# Side-chain swaps in an antibody Fv designed against MqsR

The target was MqsR, an mRNA-cleaving toxin from a toxin–antitoxin system of Escherichia coli.

Target sequence: MEKRTPHTRLSQVKKLVNAGQVRTTRSALLNADELGLDFDGMCNVIIGLSESDFYKSMTTYSDHTIWQDVYRPRLVTGQVYLKITVIHDVLIVSFKEK

The site on MqsR combined helices, loops and a short stretch of strand, and presented both charged and nonpolar side chains. The binder was an antibody Fv made of heavy-chain and light-chain variable domains.

Starting design: VH: EVQLVESGGGLVQPGGSLRLSCAASGFLFSISFMNWVRQAPGKGLEWVGQIRNKANSYTTHYAESVKGRFTISRDDSKNSLYLQMNSLKTEDTAVYYCARILKYSGGRDYWGQGTTVTVSS VL: DIVMTQTPLSLSVTPGQPASISCKSSQSLVDILGFTQLNWVLQKPGQSPQRLIYEVSNRDSGVPDRFSGSGSGTDFTLKISRVEAEDVGVYYCMQTYDLLTFGQGTKLEIK

The two are predicted to dock like this:
């Protein structure tokens, strides 16, 4: 399922990241490393997002109650496909070159 | 490159005081929870305490063995962590490490090189 | 206070042979998100500690695949499938569920 509005407000996402309530999948961490970004760099990208970077929200295949918000920020290295979900913490599900 | 550099260790008599510093660079210090961990000669690692970030009101927690004697503080504008140690005892003799240890993420942990504190008459 | 208990406290291994280290926690380390906050840390002689494994079984970058972690709830195991000379040091389990607590450490030596 998809929608054109964020499931979690960007202001809340940023609030959680600024509070240290953020984690990443191993695959997202490895893909970001290929772009020259470590975990702290990934957090900086999220903090710098604007609402115009939002692309879509979608549910997971395995659980239609879990929504994932997709952002496509443009970095100096190129456009990035950034997928997150929020339960209590921000989980960075994907962080890769678009 | 990430760096954590402890300083301020030295020789002090029992009952004395000492202040340790840790200079951080290369990561988001201001949002990190920061820890002190110590290791007495020939012994294992012992957590000393933690200070949280501004969003968590800079709250501190301490191991029972140091509670009331040690105070952790930070200065985010200087990317610096501090440990004020008062009423020192011989059992406080150890190498003291500052560490960024993530609770809720798969990111890396960072450790400094350590600074040595010797409490002896 | 969460108590972490390691066994054995010392381990002497012939090069190329496997090694296994056990860690038990005094309570469950499973957080409200379902992640288990158990880590393995290695301190090589003369060096600062370094994390090898987080959340039971995830190897940090640069950690060889001969290291594997397993377990659930309160019982955890670190295995080295083929011990090499560079593996010598002291291994700690470390919980991050509530603040931090280390096990006593397991000294690994080559015989």
């Amino acid at each position: 399922m998809e929608k054109r509005t964020p499931h979690t407000r960007l202001s809340q996402v940023k609030k959680l990241v600024n509070a240290g309530q953020v984690r990443t999948t191993r695959s997202a961490l490895l893909n970001a490393d290929e772009l020259g970004l470590d975990f702290d760099g990934m957090c900086n990208v999220i903090i710098g997002l604007s609402e115009s970077d939002f692309y879509k929200s979608m549910t997971t295949y395995s659980d239609h109650t879990i929504w994932q918000d997709v952002y496509r920020p443009r970095l100096v290295t190129g456009q990035v496909y950034l997928k997150i979900t929020v339960i209590h913490d921000v989980l960075i599900v994907s962080f890769k070159e678009k | 490159e990430v760096q954590l550099v402890e300083s301020g260790g030295g020789l002090v008599q029992p009952g004395g005081s000492l202040r340790l510093s840790c200079a951080a660079s290369g990561f988001l210090f201001s949002i990190s929870f920061m820890n002190w961990v110590r290791q007495a000669p020939g012994k294992g690692l012992e957590w000393v305490g933690q200070i949280r970030n501004k969003a968590n009101s800079y709250t501190t927690h301490y191991a029972e063995s140091v509670k009331g004697r040690f105070t952790i503080s930070r200065d985010d504008s200087k990317n610096s962590l501090y440990l004020q140690m008062n009423s020192l005892k011989t059992e406080d003799t150890a190498v003291y490490y500052c560490a960024r240890i993530l609770k809720y993420s798969g990111g890396r942990d960072y450790w400094g090189q350590g600074t040595t504190v010797t409490v002896s008459s | 206070d969460i108590v972490m208990t390691q066994t054995p406290l010392s381990l002497s291994v012939t090069p190329g042979q496997p090694a296994s280290i056990s860690c038990k926690s005094s309570q469950s380390l499973v957080d409200i998100l379902g992640f288990t906050q158990l880590n393995w840390v290695l301190q090589k002689p003369g060096q600062s500690p370094q994390r090898l494994i987080y959340e039971v079984s995830n190897r940090d970058s640069g950690v060889p695949d001969r290291f594997s972690g397993s377990g659930s709830g309160t019982d955890f195991t670190l295995k080295i499938s083929r011990v090499e000379a560079e593996d010598v040091g002291v291994y700690y389990c470390m919980q991050t569920y509530d603040l931090l607590t280390f096990g006593q450490g397991t000294k690994l030596e080559i015989k």

Residues were numbered sequentially along each chain, without an antibody numbering scheme. All structures and binding outcomes were computed, and none was measured. Each step was built on and compared with the current lead, the best design up to that point. Initially this was the starting design, which could not be placed reliably on MqsR.

## Step 1: heavy-chain Phe33 to Tyr and Tyr104 to Phe; light-chain Val30 to Leu

These swaps added a hydroxyl in CDR-H1, removed one in CDR-H3 and lengthened a side chain in CDR-L1. The original residues had no assignable contacts. There was reason to expect binding as poor as before. The pose remained uncertain, and the starting design was kept.

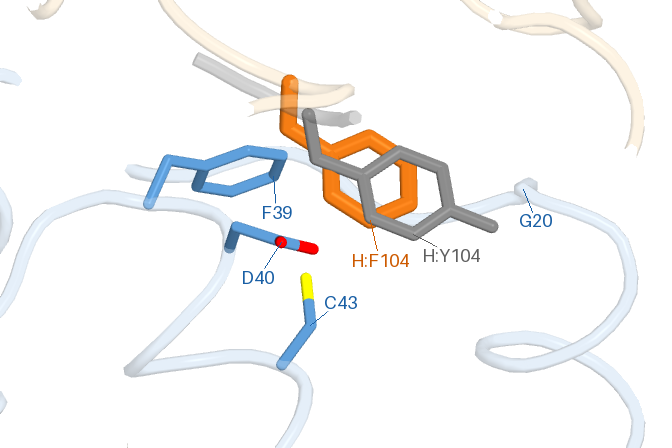
Heavy-chain Tyr104 to Phe near target Gly20, Phe39, Asp40 and Cys43, with the old binder overlaid on the new pose (old side chain gray, new orange, target residues blue). The close-ups each come from a single predicted structure, whose polar contacts are dashed; the discussion ignores those that don't recur across predictions.

## Step 2: light-chain Phe35 to Tyr and Thr36 to Ser

Two CDR-L1 neighbors with unknown target partners received an extra hydroxyl and lost a methyl group, respectively. The variant was predicted to keep the same poor affinity. No dependable binding mode emerged, and both swaps were dropped.

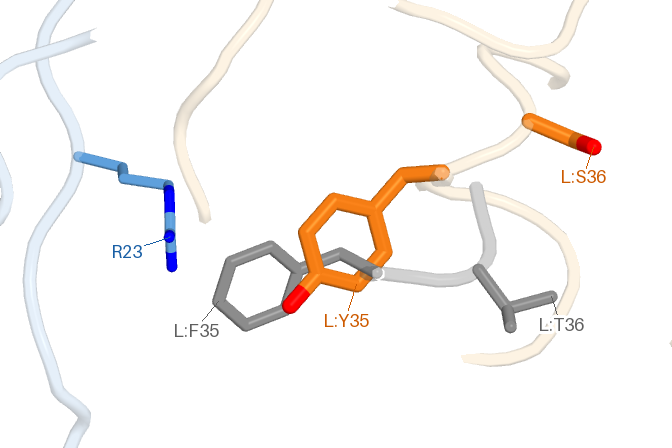
Light-chain Phe35 to Tyr and Thr36 to Ser, with target Arg23.

## Step 3: heavy-chain Asn53 to Tyr

An aromatic ring replaced a small CDR-H2 amide whose contacts were undefined. In this variant, the modelled interaction stayed equally poor. The ring could not be located reliably against the target, and the current lead stood.

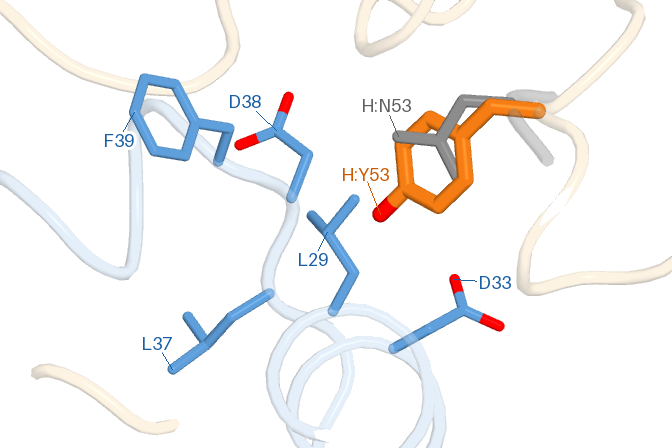
Heavy-chain Asn53 to Tyr with target Leu29, Asp33 and Phe39, the old binder overlaid on the new pose.

## Step 4: heavy-chain Asn53 to Ile and Tyr104 to Asp

This step made CDR-H2 more hydrophobic and added an acid to CDR-H3, at positions without established partners. The swaps were expected to make binding neither stronger nor weaker. The complex was still ill defined, and neither was retained.

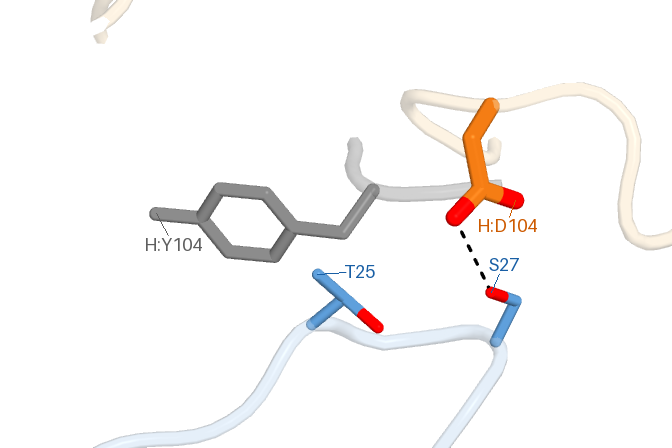
Heavy-chain Tyr104 to Asp with target Thr25 and Ser27, the old binder overlaid on the new pose.

## Step 5: heavy-chain Tyr104 to Asp and Ser105 to Asp; light-chain Ile32 to His

Adjacent acids entered CDR-H3 and an imidazole entered CDR-L1, replacing residues whose contacts were unknown. The variant's computed affinity remained just as low. The added charge came with no settled orientation, and the swaps were set aside.

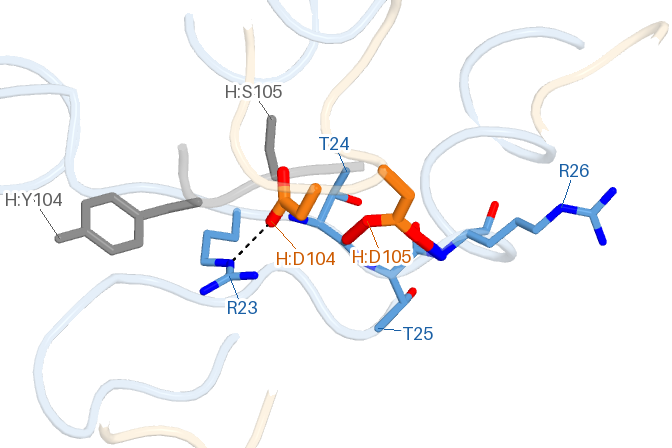
Heavy-chain Tyr104 to Asp and Ser105 to Asp with target Arg23 through Arg26, the old binder overlaid on the new pose.

## Step 6: heavy-chain Leu102 to Tyr

A CDR-H3 leucine with no assigned partner became a larger, aromatic residue. The predicted interaction was about the same. Placement on MqsR remained doubtful, so the leucine stayed.

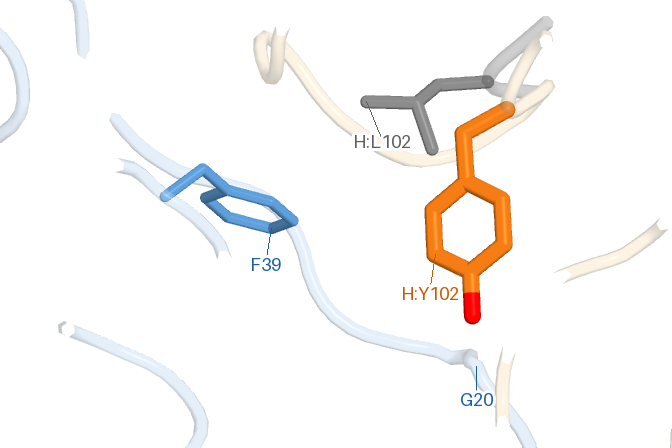
Heavy-chain Leu102 to Tyr, with target Gly20 and Phe39.

## Step 7: heavy-chain Leu28 to Ser

A small polar residue replaced a CDR-H1 leucine whose contacts were unresolved. There was reason to expect equally poor binding. No trustworthy pose appeared, and the current lead was unchanged.

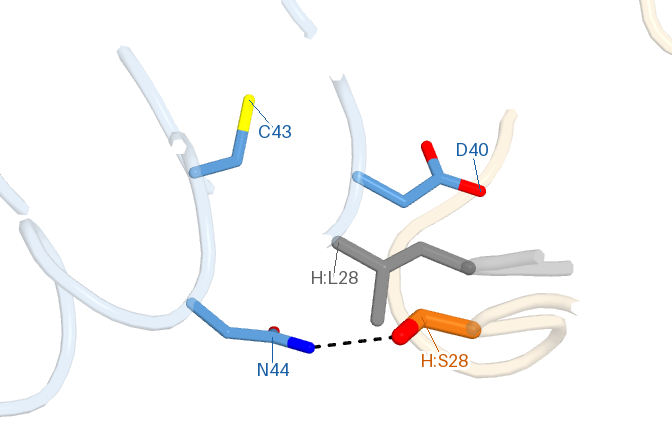
Heavy-chain Leu28 to Ser, with target Asp40, Cys43 and Asn44.

## Step 8: heavy-chain Tyr104 to Phe and Gly106 to Pro; light-chain Asp60 to Tyr

CDR-H3 lost a hydroxyl and took on a backbone-restricting proline, while CDR-L2 exchanged an acid for a ring. None of the old residues had known contacts. Predicted affinity stayed at its low level. The binding geometry remained undetermined, and the swaps were discarded.

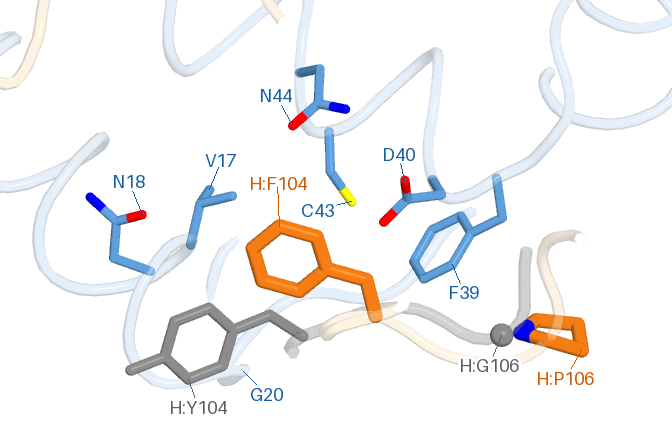
Heavy-chain Tyr104 to Phe and Gly106 to Pro with target Asn18, Phe39, Asp40 and Cys43, the old binder overlaid on the new pose.

## Step 9: heavy-chain Arg52 to Lys and Asp109 to Ile; light-chain Phe35 to Tyr

The swaps exchanged basic residues in CDR-H2, removed a CDR-H3 acid and added a CDR-L1 hydroxyl, all at positions with undefined contacts. In this variant, the computed interaction was as poor as before. It offered no credible pose, and the starting design remained the current lead.

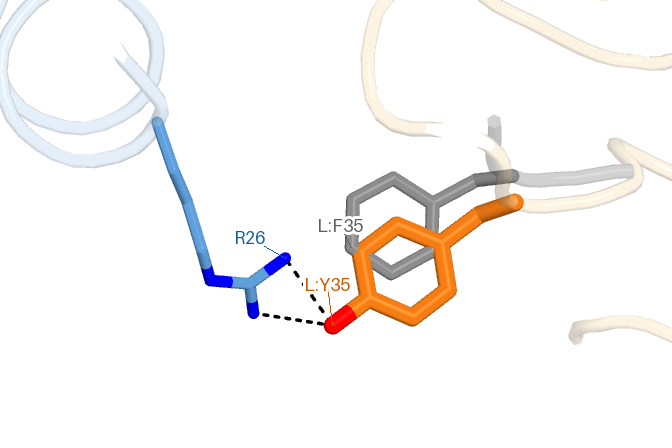
Light-chain Phe35 to Tyr with target Arg26, the old binder overlaid on the new pose.

## Step 10: heavy-chain Ile101 to Thr and Arg108 to Glu; light-chain Gln37 to Asp

CDR-H3 received a smaller, polar residue and a charge reversal, and CDR-L1 received an acid. The old residues had no assignable partners. There was reason to expect that these swaps made binding stronger, and the variant became the current lead.

The Fv now adopted a defined pose, with light-chain Asp37 forming a salt bridge to target Arg23. Heavy-chain Thr101 and Glu108 made no consistent target contact, so any contribution from them was probably indirect, through loop shape or overall charge. This step alone could not apportion the credit.

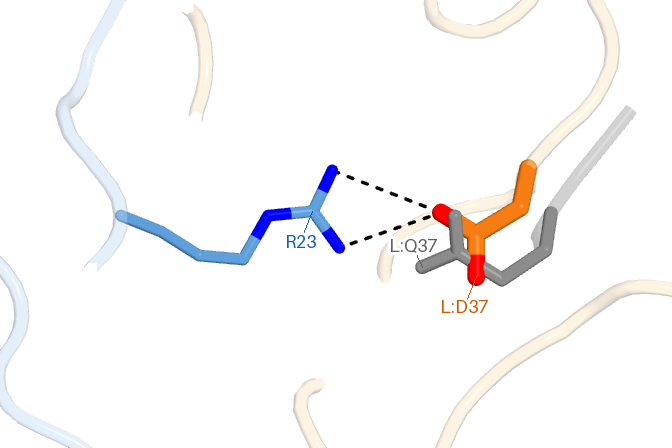
Light-chain Gln37 to Asp, with target Arg23.

## Step 11: light-chain Asp37 to Gln

This swap restored glutamine in place of the aspartate that paired with target Arg23. The variant was predicted to gain affinity and became the current lead.

Light-chain Gln37 only grazed target Arg23. Elsewhere, heavy-chain Ile31 gained packing against target Cys43, while light-chain Asn58 lost its contact with target Arg26, suggesting a shift in how the Fv sat. The salt bridge was evidently dispensable: the two remaining heavy-chain swaps together sufficed for a defined pose.

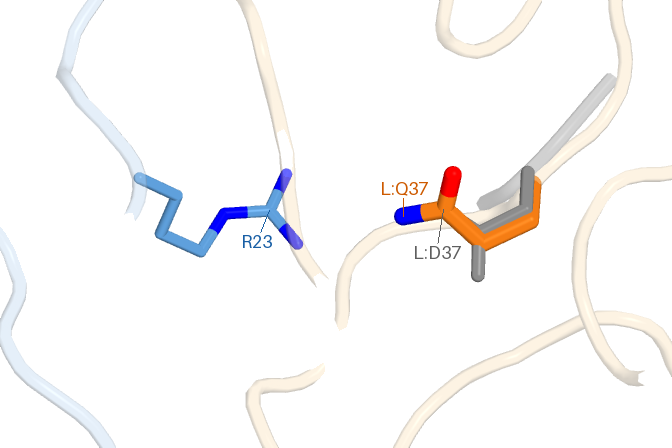
Light-chain Asp37 to Gln, with target Arg23.

## Step 12: heavy-chain Asn53 to Tyr, Tyr104 to Glu and Gly106 to Gln

Before these swaps, heavy-chain Asn53 hydrogen-bonded to the backbone of target Asn18 and Ala19 and rested against Ala19. Heavy-chain Tyr104 lay against target Arg23, and heavy-chain Gly106 brushed target Arg23 and Leu29. In the variant, the modelled interaction was greatly weakened, and the current lead was kept.

The defined pose disappeared. Lost backbone hydrogen bonds, lost aromatic packing or crowding at the glycine could each have been responsible.

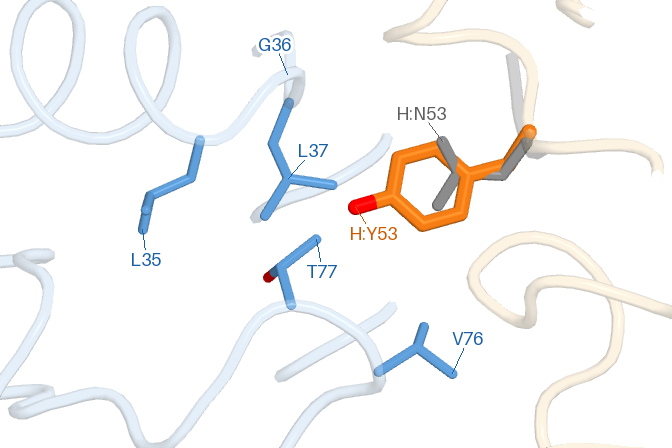
Heavy-chain Asn53 to Tyr with target Leu35, Leu37, Val76 and Thr77, the old binder overlaid on the new pose.

## Step 13: heavy-chain Leu102 to Ile

The leucine that packed against target Phe39 was replaced by its isomer. This swap was expected to make binding much weaker and was not carried forward.

The Fv could no longer be placed reliably. Isoleucine is similarly hydrophobic but branches nearer the backbone, so the loss probably reflected shape, either in the fit against the ring or in the conformation of CDR-H3.

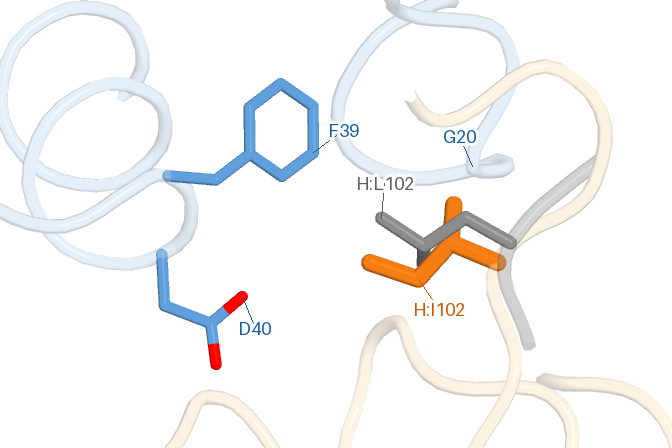
Heavy-chain Leu102 to Ile, with target Gly20, Phe39 and Asp40.

## Step 14: heavy-chain Gly107 to Ile

A branched side chain was added at a CDR-H3 glycine that made glancing contact with target Phe39. The variant roughly kept its predicted affinity, and the current lead stood.

Heavy-chain Ile107 packed against target Thr24 and Leu29, and heavy-chain Ser105 gained a backbone hydrogen bond to target Arg23. However, heavy-chain Glu108 came close to the like-charged target Asp38 and Asp40. Heavy-chain Leu28 also lost its backbone hydrogen bond to target Asp40, and heavy-chain Ile31 left target Cys43. The gains and costs plausibly cancelled.

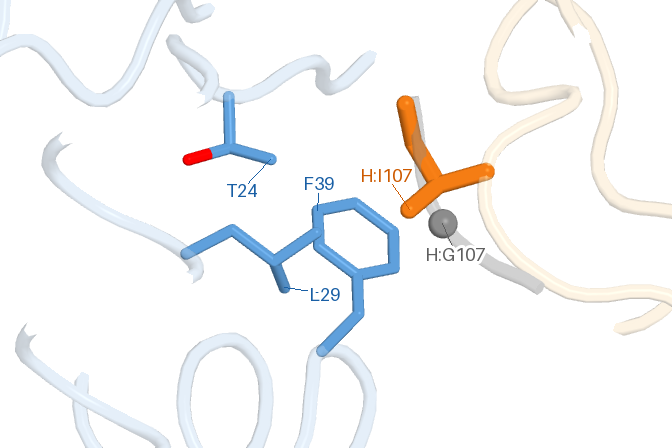
Heavy-chain Gly107 to Ile, with target Thr24, Leu29 and Phe39.

## Step 15: heavy-chain Ile31 to Ser and Gly106 to Tyr; light-chain Phe35 to Glu

Among the replaced residues, heavy-chain Ile31 contacted target Asn18 and Cys43, heavy-chain Gly106 skimmed target Arg23 and Leu29, and light-chain Phe35 leaned on target Arg23. In this variant, the computed interaction was severely weakened, and the swaps were dropped.

No reliable pose remained. Removing nonpolar packing and adding bulk at the glycine were both plausible causes. As in step 12, an acid replaced a ring beside target Arg23, and any charge attraction apparently failed to offset the combined changes.

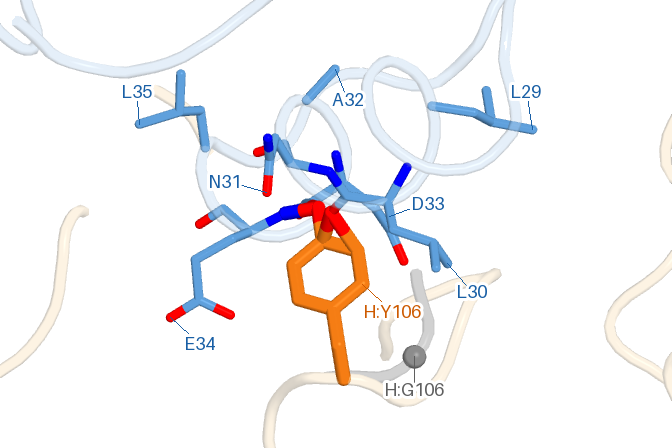
Heavy-chain Gly106 to Tyr with target Leu29 through Leu35, the old binder overlaid on the new pose.

## Step 16: heavy-chain Leu102 to Ile; light-chain Gln37 to Asp

These swaps altered the leucine resting on target Phe39 and the glutamine at the edge of target Arg23. There was reason to expect far weaker binding, and neither was adopted.

The pose was again lost. The isoleucine was the likelier cause, since it had produced the same result alone.

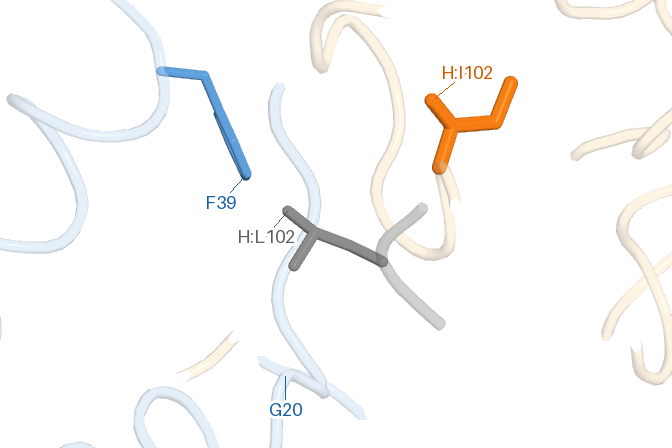
Heavy-chain Leu102 to Ile, with target Gly20 and Phe39.

## Step 17: heavy-chain Asp109 to Ile; light-chain Gln37 to Asp

A CDR-H3 acid without persistent target contact became hydrophobic, and the glutamine that grazed target Arg23 became acidic. The variant was predicted to gain affinity and became the current lead.

Neither new residue touched the target consistently. Instead, heavy-chain Lys103 formed a salt bridge with target Asp89, heavy-chain Tyr104 hydrogen-bonded to the same aspartate, and light-chain Asn58 returned to target Arg26. This design differed from the lower-ranked step 10 design only by heavy-chain Asp109 to Ile, which isolated that swap's benefit when light-chain Asp37 was present. It may have repositioned CDR-H3 toward target Asp89.

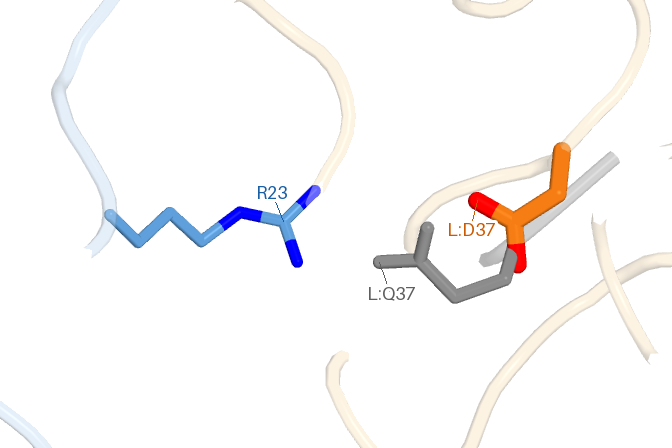
Light-chain Gln37 to Asp, with target Arg23.

## Step 18: heavy-chain Lys103 to Leu

An uncharged side chain replaced the lysine that paired with target Asp89. In this variant, the predicted interaction was greatly weakened, and the lysine was retained.

Heavy-chain Leu103 settled against target Gln21. Along with the salt bridge went the contacts of heavy-chain Tyr104 with target Arg23 and Asp89. New packing by heavy-chain Phe27 on target Asp40, heavy-chain Leu28 on target Cys43 and light-chain Leu33 on target Asp89 did not compensate. The charge pair probably helped hold the neighboring tyrosine in place.

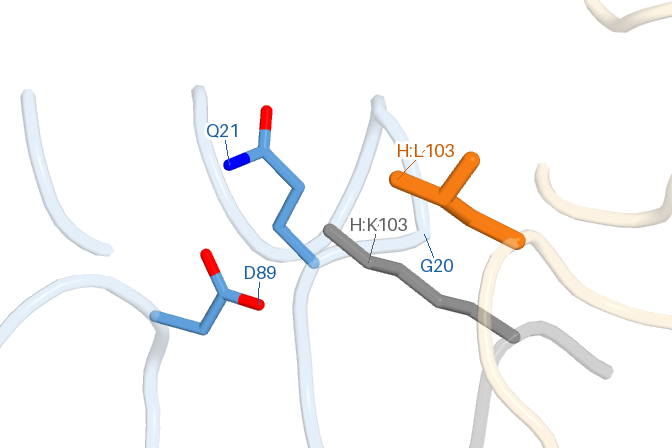
Heavy-chain Lys103 to Leu, with target Gly20, Gln21 and Asp89.

## Final design: heavy-chain Ile101 to Thr, Arg108 to Glu and Asp109 to Ile; light-chain Gln37 to Asp

The step 17 design was the best overall. Its predicted binding was far better than that of the starting design, although its interface was modelled with only moderate confidence.

Final sequence: VH: EVQLVESGGGLVQPGGSLRLSCAASGFLFSISFMNWVRQAPGKGLEWVGQIRNKANSYTTHYAESVKGRFTISRDDSKNSLYLQMNSLKTEDTAVYYCARTLKYSGGEIYWGQGTTVTVSS VL: DIVMTQTPLSLSVTPGQPASISCKSSQSLVDILGFTDLNWVLQKPGQSPQRLIYEVSNRDSGVPDRFSGSGSGTDFTLKISRVEAEDVGVYYCMQTYDLLTFGQGTKLEIK

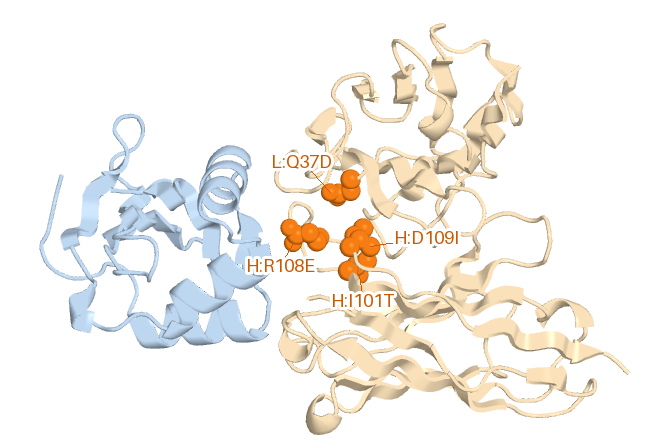
The whole final complex, with MqsR in pale blue, the Fv in pale orange and side chains differing from the start as orange spheres.

The predictions favored a CDR-H3 with leucine at heavy-chain 102 against target Phe39, lysine at 103 paired with target Asp89, and tyrosine at 104 spanning target Val22, Arg23 and Asp89. Single swaps supported the first two preferences most directly. Heavy-chain Arg100 added a salt bridge to target Asp40.

Around this core, the favored model placed nonpolar heavy-chain Leu28 against target Asp40 and Asn44, and heavy-chain Ile31 against target Asn18 and Cys43. The small heavy-chain residues Asn53 and Ala55 met target Ala19, the amide bonding to its backbone. Light-chain Leu33 and Phe35 gave target Arg23 nonpolar cover, light-chain Glu55 supplied its countercharge, and light-chain Asn58 met target Arg26. These roles rested mainly on modelled contacts.

The predictions also favored heavy-chain Thr101 and Glu108, tested as a pair, and Ile109, which all lacked consistent target contacts and may have shaped the loop. They disfavored isoleucine at heavy-chain 102 and an uncharged leucine at 103. Less certainly, because the swaps came in groups, they argued against enlarging heavy-chain Asn53 or Gly106, shrinking heavy-chain Ile31, or trading the rings beside target Arg23 for acids.